A binder at this site on the PspA-associated domain-containing protein of Candidatus Nitrosocosmicus franklandus faced a mixed surface, where aromatic and aliphatic side chains lay among lysines and acidic residues. The chemical problem was to cover the nonpolar groups without stripping water from charges that would then lack a partner.

The target sequence was: MNNEIEREFKTVRILGGGQFKIDLDTVKEINQIDNEMVSLLQNNENNETVKKEFDEKIRKIYDKINEKGIKIEFKEITASDIIIPGLDIDLKKARELFKGEGIIDDLY

The starting binder was a 118-residue nanobody, numbered sequentially along its chain: EVQLVESGGGLVQPGGSLRLSCAASDYIFRNYALGWYRQAPGKGREFVAAINTSDITLYADSVKGRFTISRDNSKNTVYLQMNSLRAEDTAVYYCAALGGVLNPKDYWGQGTQVTVSS

Modelled complex:
């Protein structure tokens, strides 16, 4: 009985942390956190509180990937890659990355 | 302190079946996705299949429909059922537990040989 429905996955690359397959339900959870990070960074201040909250949210994304992802080594680039910055990214660079829709393409 | 031990390899004819086993320590079994990679002579290591602790499975396209990965929680063991074997499946098969972002350590077994030959 080979009738099992194939689960859809996205490829996530964590800079400095490897590549993972994550299922679409997990992508939706991460996208919610991504949207919160976009909103957080629109407040414009480079202060310790904003940086702390940003770091907490990026770590939540990491925790979700560790819980639900499957790390694999890829030999090929995929067009659907989600790229997540490493820890300790400064707020100036973070604001460049989390513009608009954030790090996850919300297309449809 | 942590080990992955493969077994079940052997010689089989094309179209035959084998079941590989990977016994893992309790810590690895509870905390890591477990998977299989294979390496044929003169080739790089390639992904075959994996299963995480939530029973989410992932297969390489070349093995979908022929190979099935599963877990037995009572034995801390992951199985790879390989059906409809082909000559191109010949390789050393490695069990692996690849670390995540928060736990960067990777663990590899020593491998078990699978040979598909008439």
């Amino acid at each position: 009985m080979n009738n099992e429905i194939e689960r859809e996955f996205k490829t996530v690359r964590i800079l400095g942390g490897g590549q993972f397959k994550i299922d679409l339900d997990t992508v939706k959870e991460i996208n919610q956190i991504d949207n919160e990070m976009v909103s957080l960074l629109q407040n414009n201040e480079n202060n310790e509180t904003v940086k702390k909250e940003f770091d907490e949210k990026i770590r939540k994304i990491y925790d979700k990937i560790n819980e639900k992802g499957i790390k694999i080594e890829f030999k090929e680039i995929t067009a659907s890659d989600i790229i997540i910055p490493g820890l300790d990214i400064d707020l100036k660079k973070a604001r460049e990355l989390f513009k608009g829709e954030g790090i996850i393409d919300d297309l449809y | 302190e942590v080990q992955l031990v493969e077994s079940g390899g052997g010689l089989v004819q094309p179209g035959g079946s084998l079941r590989l086993s990977c016994a893992a320590s309790d810590y690895i079994f509870r905390n890591y996705a477990l998977g299989w990679y294979r390496q044929a002579p003169g080739k790089g290591r390639e992904f075959v299949a994996a299963i995480n602790t939530s029973d989410i499975t992932l297969y390489a396209d070349s093995v979908k429909g022929r190979f099935t990965i599963s877990r037995d929680n009572s034995k801390n063991t992951v199985y790879l059922q390989m059906n409809s074997l082909r000559a191109e499946d010949t390789a050393v098969y490695y069990c692996a537990a690849l670390g995540g972002v928060l736990n960067p350590k990777d663990y590899w077994g020593q491998g078990t040989q699978v040979t598909v030959s008439s």

All structures and changes in binding described here were computed, and none was measured.

In the starting model, binder CDR2 placed Ile56 and Leu58 against target Phe9, while CDR3 set Val101 among target Ile14, Phe20 and Tyr62. Each mutant was built on the best binder so far, called the working design.

The first mutant combined Asn52 to Asp with Val101 to Leu, which greatly hurt predicted binding. Binder Asn52 had hydrogen-bonded to the backbone of target Lys68, and aspartate lacks its side-chain donor. Leucine may also have crowded the space around binder Val101. No reliable pose emerged to test either idea.

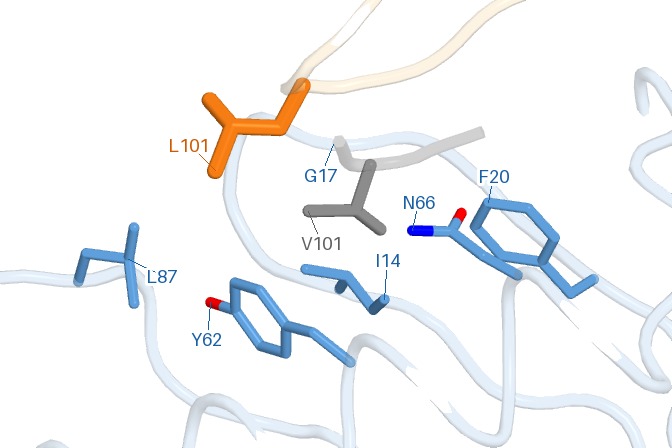
Val101 to Leu is laid onto the earlier pose near target Ile14, Phe20 and Tyr62, with the old side chain gray, the new one orange and target residues blue. Here and below, any dashes link polar atoms that lie close in one sampled model; only those that persist from model to model count as bonds in the text.

For Asn52 to Tyr, Ser54 to Arg and Ile56 to Leu, the computed consequence was far worse binding. Binder Ile56 had rested on target Arg7 and Phe9, and the other two residues had adjoined target Lys68. Added bulk and positive charge beside that lysine were plausible liabilities, but the new complex was too uncertain to interpret.

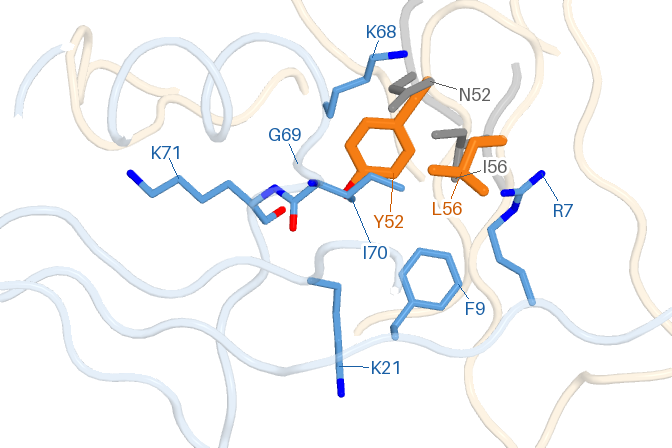
Asn52 to Tyr and Ile56 to Leu are overlaid on the earlier pose beside target Arg7, Phe9 and Lys68.

With Leu58 to Asn and Leu102 to Arg, predicted affinity went sharply down. Binder Leu58 had covered target Phe9, Lys21, Ile70 and Ile72, while Leu102 had met target Tyr62 and Asn66. Polar replacements probably suited these largely nonpolar contacts poorly, although the mutant could not be placed with confidence.

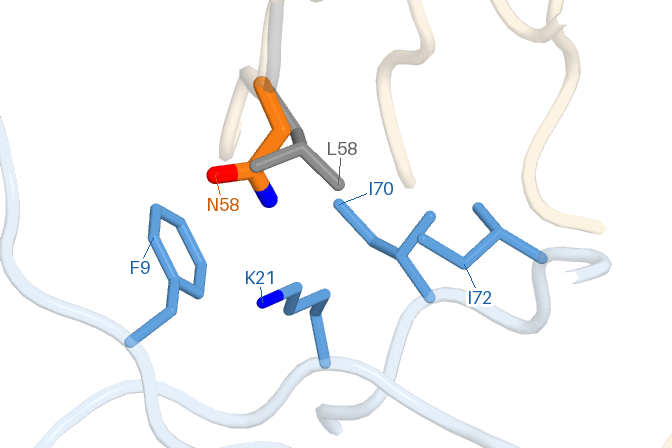
Leu58 to Asn is shown on the earlier pose among target Phe9, Lys21, Ile70 and Ile72.

What Leu58 to Ala and Gly100 to Leu did to modelled binding was weaken it severely, leaving no dependable pose. Alanine removed most of the side chain that had spanned the target's Phe9 patch. Binder Gly100 had only grazed target Phe20 and Asn66, but leucine there may have distorted the loop.

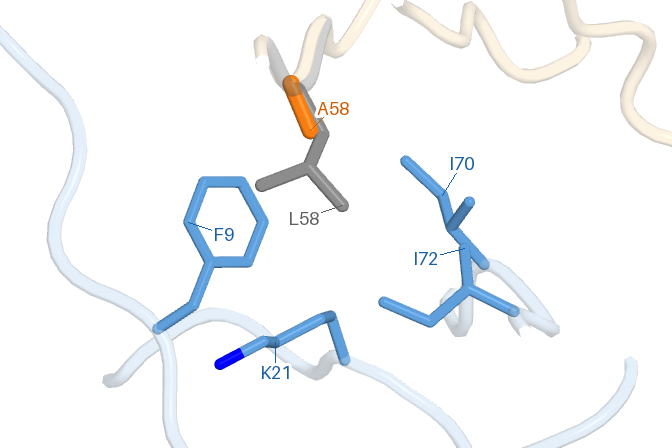
Leu58 to Ala is laid onto the earlier pose against target Phe9, Ile70 and Ile72.

Next came Thr57 to Ser, Leu58 to Tyr and Leu98 to Pro, which badly hurt predicted binding. Binder Thr57 had scarcely reached target Phe9, whereas Leu98 had leaned on target Lys71. Tyrosine may have overfilled position 58, or proline may have bent CDR3; the binding geometry was unresolved.

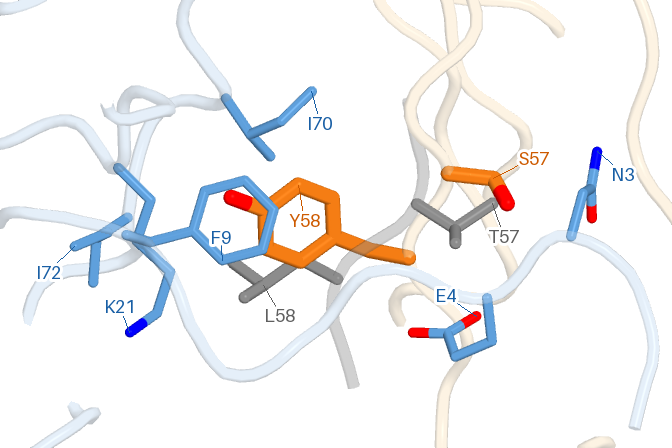
Leu58 to Tyr and Thr57 to Ser appear with target Phe9, Lys21, Ile70 and Ile72.

The consequence of Leu34 to Met and Ser54 to Ala was improved predicted binding, and this mutant became the working design. Binder position 34 made no stable target contact in either form, and Ala54 only brushed target Glu67 and Lys68, much as serine had brushed Lys68. Elsewhere, binder Asn52 gained packing on target Lys68 and Ile70, and a backbone hydrogen bond to target Lys71 passed from binder Gly99 to Pro104. Binder Leu98 and Val101 lost packing on target Lys71 and Ile14, respectively. The benefit seemed indirect and could not be assigned to either mutation.

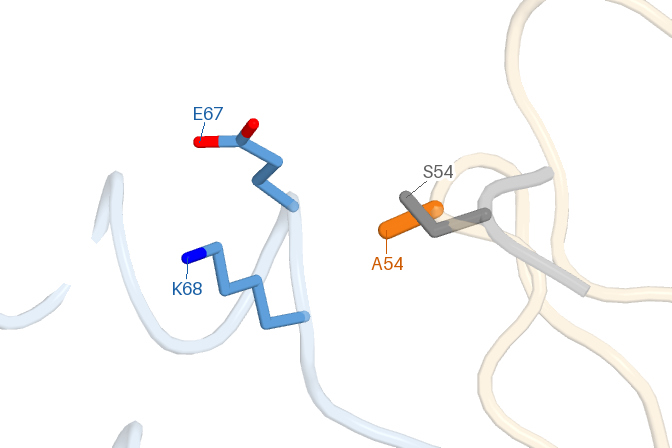
Ser54 to Ala is shown beside target Glu67 and Lys68.

With Gly100 to Glu and Pro104 to Val, expected affinity fell steeply. Binder Gly100 had lain at the edge of target Phe20, and Pro104 had supplied the backbone bond to target Lys71. No trustworthy pose remained, perhaps because the loop's shape relied on glycine's flexibility or proline's rigidity.

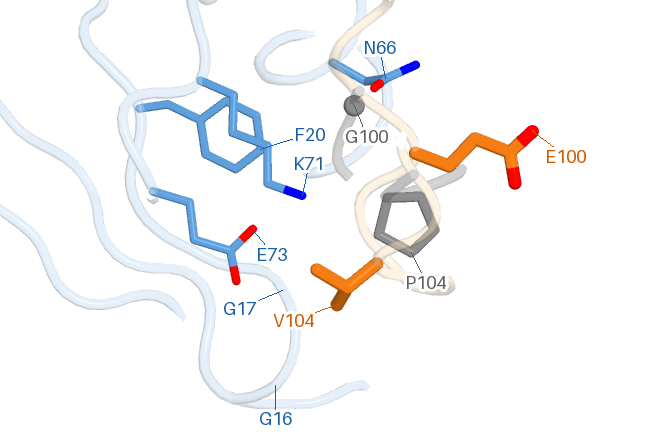
Gly100 to Glu and Pro104 to Val appear near target Phe20, Asn66 and Lys71.

What Asn52 to Ser and Asp55 to Gly did to predicted binding was strengthen it, and both were carried forward. Binder Ser52 still packed against target Lys68 but gave up asparagine's hydrogen bond and its contact with target Ile70. Position 55 had no steady contact before or after. Binder Ala54 gained a backbone-to-backbone hydrogen bond with target Glu67, while Val101 and Leu102 gained packing on target Ile14 and Tyr62, respectively. The smaller residues may have let CDR2 settle against the target helix.

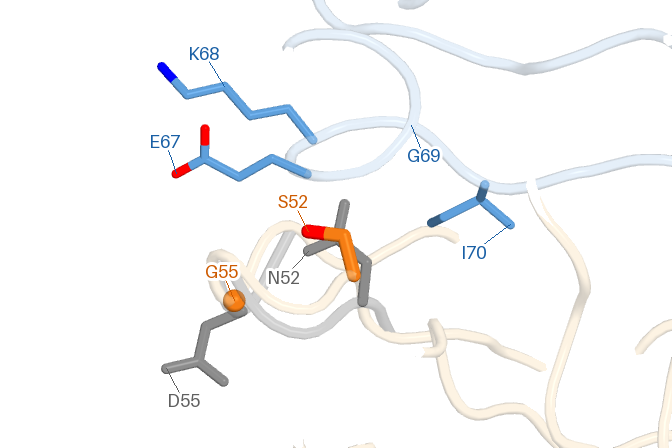
Asn52 to Ser and Asp55 to Gly are shown with target Glu67, Lys68 and Ile70.

The following mutant paired Leu98 to Trp with Val101 to Tyr, greatly harming computed binding. Binder Leu98 had been peripheral in the working design, but Val101 had nestled among target Ile14, Phe20, Tyr62, Ile65 and Asn66. An aromatic ring was probably too large for that recess, though no credible pose confirmed this.

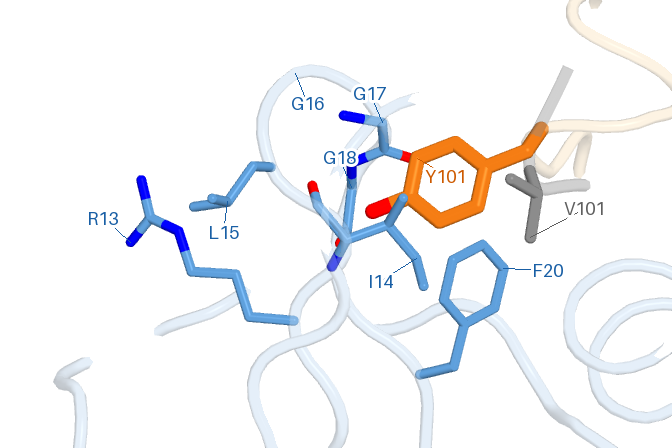
Val101 to Tyr is overlaid on the earlier pose near target Ile14, Gly17 and Phe20.

For Leu58 to Phe and Gly99 to Arg, the predicted result was much poorer binding, in a different pose. Binder residue 58 left the target's Phe9 patch for Glu36, Ser39 and Leu40. Binder Gly99 had skimmed target Phe20 and Lys71, whereas arginine hydrogen-bonded to the backbone of target Leu97 and Gly102. These contacts apparently did not make up for those abandoned.

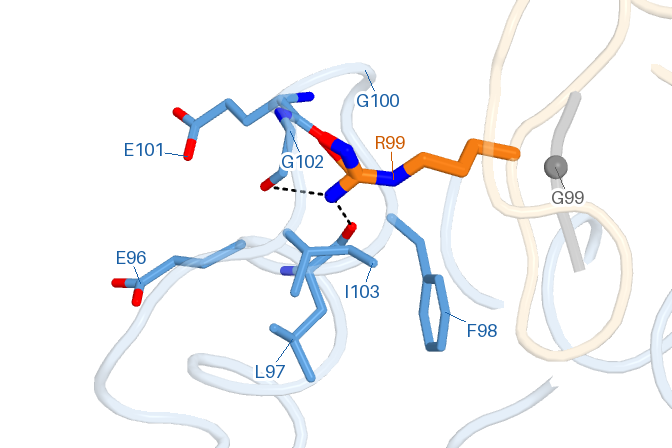
Gly99 to Arg appears near target Leu97 and Gly102, with the earlier binder laid onto the mutant's pose.

With Leu98 to Gly and Gly100 to Ala, predicted affinity went down. Both positions touched the target only lightly before and after, and binder Ala33 and Trp108 even gained packing on target Ile70 and Glu73, respectively. The contacts did not explain the decline.

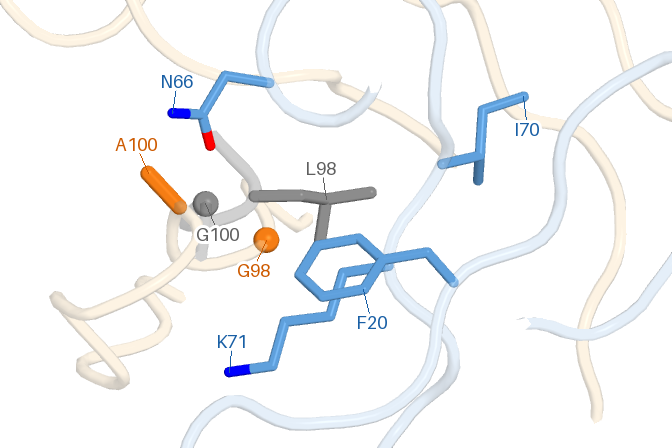
Gly100 to Ala and Leu98 to Gly are shown with target Phe20, Asn66, Ile70 and Lys71.

What Val101 to Asn and Leu102 to Val did to modelled binding was weaken it greatly. Asparagine would have put an amide into valine's mostly nonpolar recess, and a shorter side chain at binder position 102 might have missed target Tyr62. Without a reliable pose, both remained inferences.

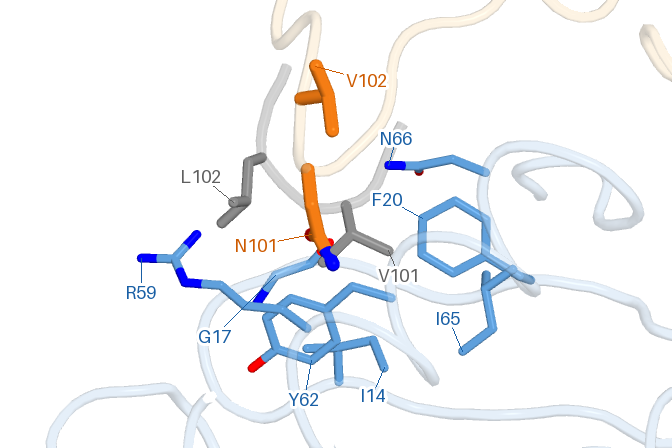
Val101 to Asn and Leu102 to Val are laid onto the earlier pose near target Ile14, Phe20 and Tyr62.

Leu58 to Ile and Gly99 to Asp came next and severely hurt predicted binding, leaving the binder's placement uncertain. Isoleucine kept leucine's nonpolar character but branches nearer the backbone, which might have spoiled the fit on target Phe9 and Ile70. Alternatively, aspartate may have strained CDR3 near target Phe20.

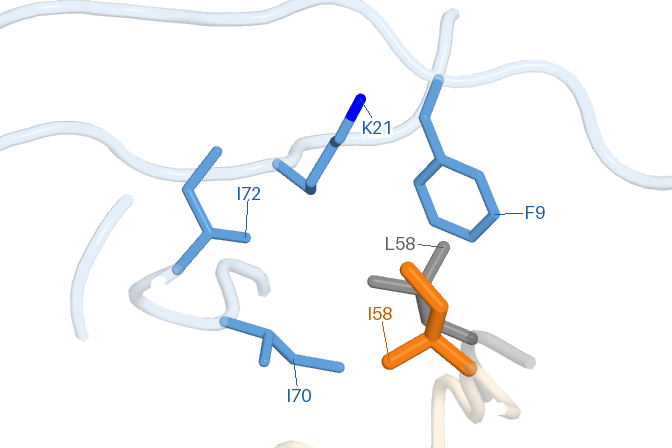
Leu58 to Ile appears among target Phe9, Lys21, Ile70 and Ile72.

The consequence of Leu98 to Thr, Gly99 to Asn and Gly100 to Glu was far weaker computed binding, with no convincing pose. The original residues had made only glancing contacts around target Phe20 and Lys71, so an altered or crowded loop seemed likelier than lost side-chain interactions.

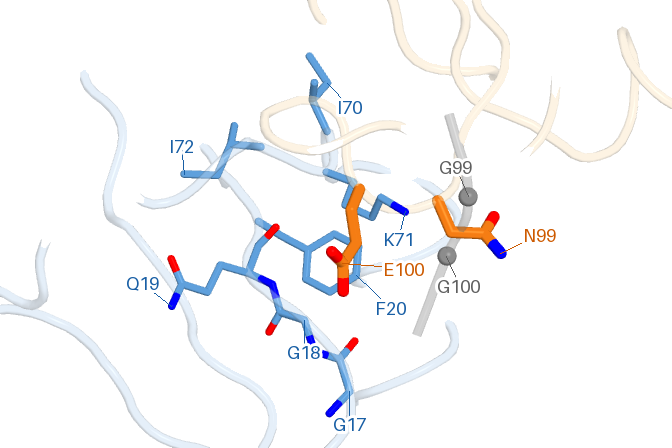
Gly99 to Asn and Gly100 to Glu are overlaid on the earlier pose near target Gly17, Phe20 and Lys71.

With Ile56 to Asp and Pro104 to Trp, predicted affinity dropped sharply. Binder Ile56 had packed against target Phe9, Asp23 and Lys68. Aspartate formed a salt bridge with that lysine but brought like charge close to target Asp23, and binder Ala54 lost its backbone bond to target Glu67. Binder Trp104 kept the bond to target Lys71 and added packing on it and on target Gly17, Gly18 and Phe20. Repulsion and lost contacts in CDR2 may have outweighed these gains.

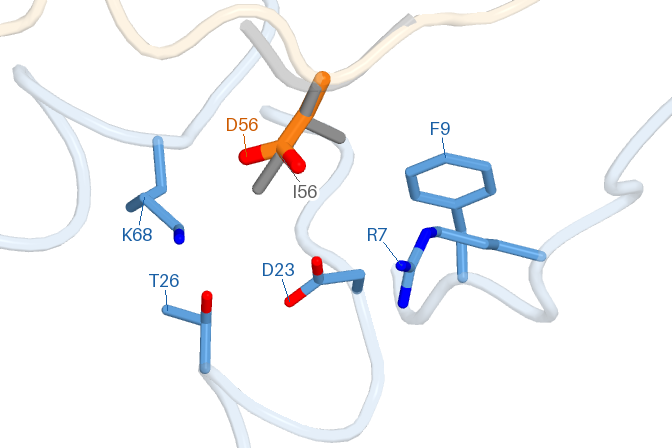
Ile56 to Asp is shown with target Phe9, Asp23 and Lys68.

What Phe29 to Tyr, Thr53 to Arg and Asn103 to Asp did to predicted binding was strengthen it, and all were retained. Binder Thr53 had hydrogen-bonded to the backbone of target Glu67. Arg53 bonded to it backbone to backbone and also packed against it, while binder Ala54 gained packing on target Lys68. Binder positions 29 and 103 had no lasting target contacts, but indirect contributions could not be excluded.

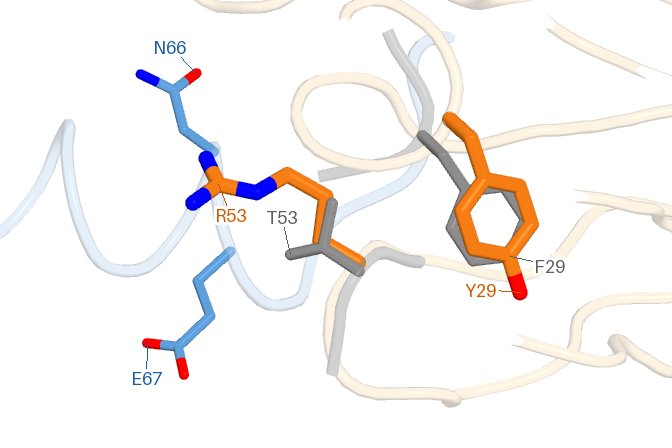
Thr53 to Arg and Phe29 to Tyr are shown with target Asn66 and Glu67.

This mutant was the best overall and was predicted to bind far better than the starting design. It carried Phe29 to Tyr, Leu34 to Met, Asn52 to Ser, Thr53 to Arg, Ser54 to Ala, Asp55 to Gly and Asn103 to Asp, and its interface was modelled with confidence.

Its sequence was: EVQLVESGGGLVQPGGSLRLSCAASDYIYRNYAMGWYRQAPGKGREFVAAISRAGITLYADSVKGRFTISRDNSKNTVYLQMNSLRAEDTAVYYCAALGGVLDPKDYWGQGTQVTVSS

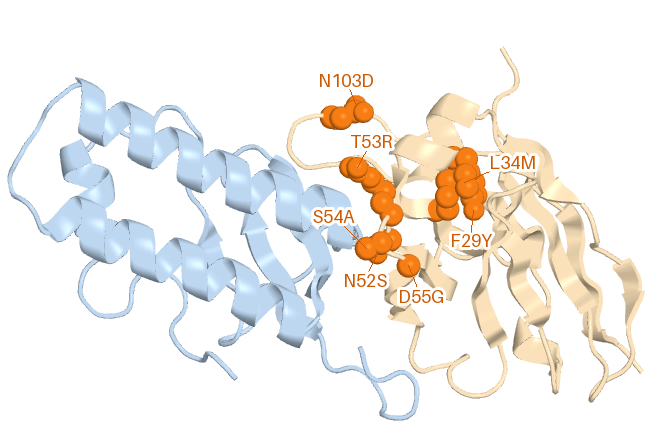
The final complex is shown with the target pale blue, the binder pale orange and side chains that differ from the start as orange spheres.

The predictions favored a binder with two aliphatic anchors: Ile56 and Leu58 over the target surface around Phe9, and Val101, flanked by Leu102, at the recess lined by target Ile14, Phe20, Tyr62 and Ile65. They also favored small residues at binder positions 52, 54 and 55, with the backbones of Arg53 and Ala54 bonded to target Glu67. Binder Lys64 and Asp106 paired with target Glu6 and Lys71, respectively, and the backbone of Pro104 also held Lys71.

The models disfavored mutants that changed the size, branching or polarity of the anchors, put an acid beside target Asp23, or replaced binder Leu98, Gly99, Gly100 or Pro104. Because mutations always came in combination, each positional preference remained an inference. Overall, the predictions favored preserving the anchors and the CDR3 glycines while adjusting CDR2 where it met the target helix.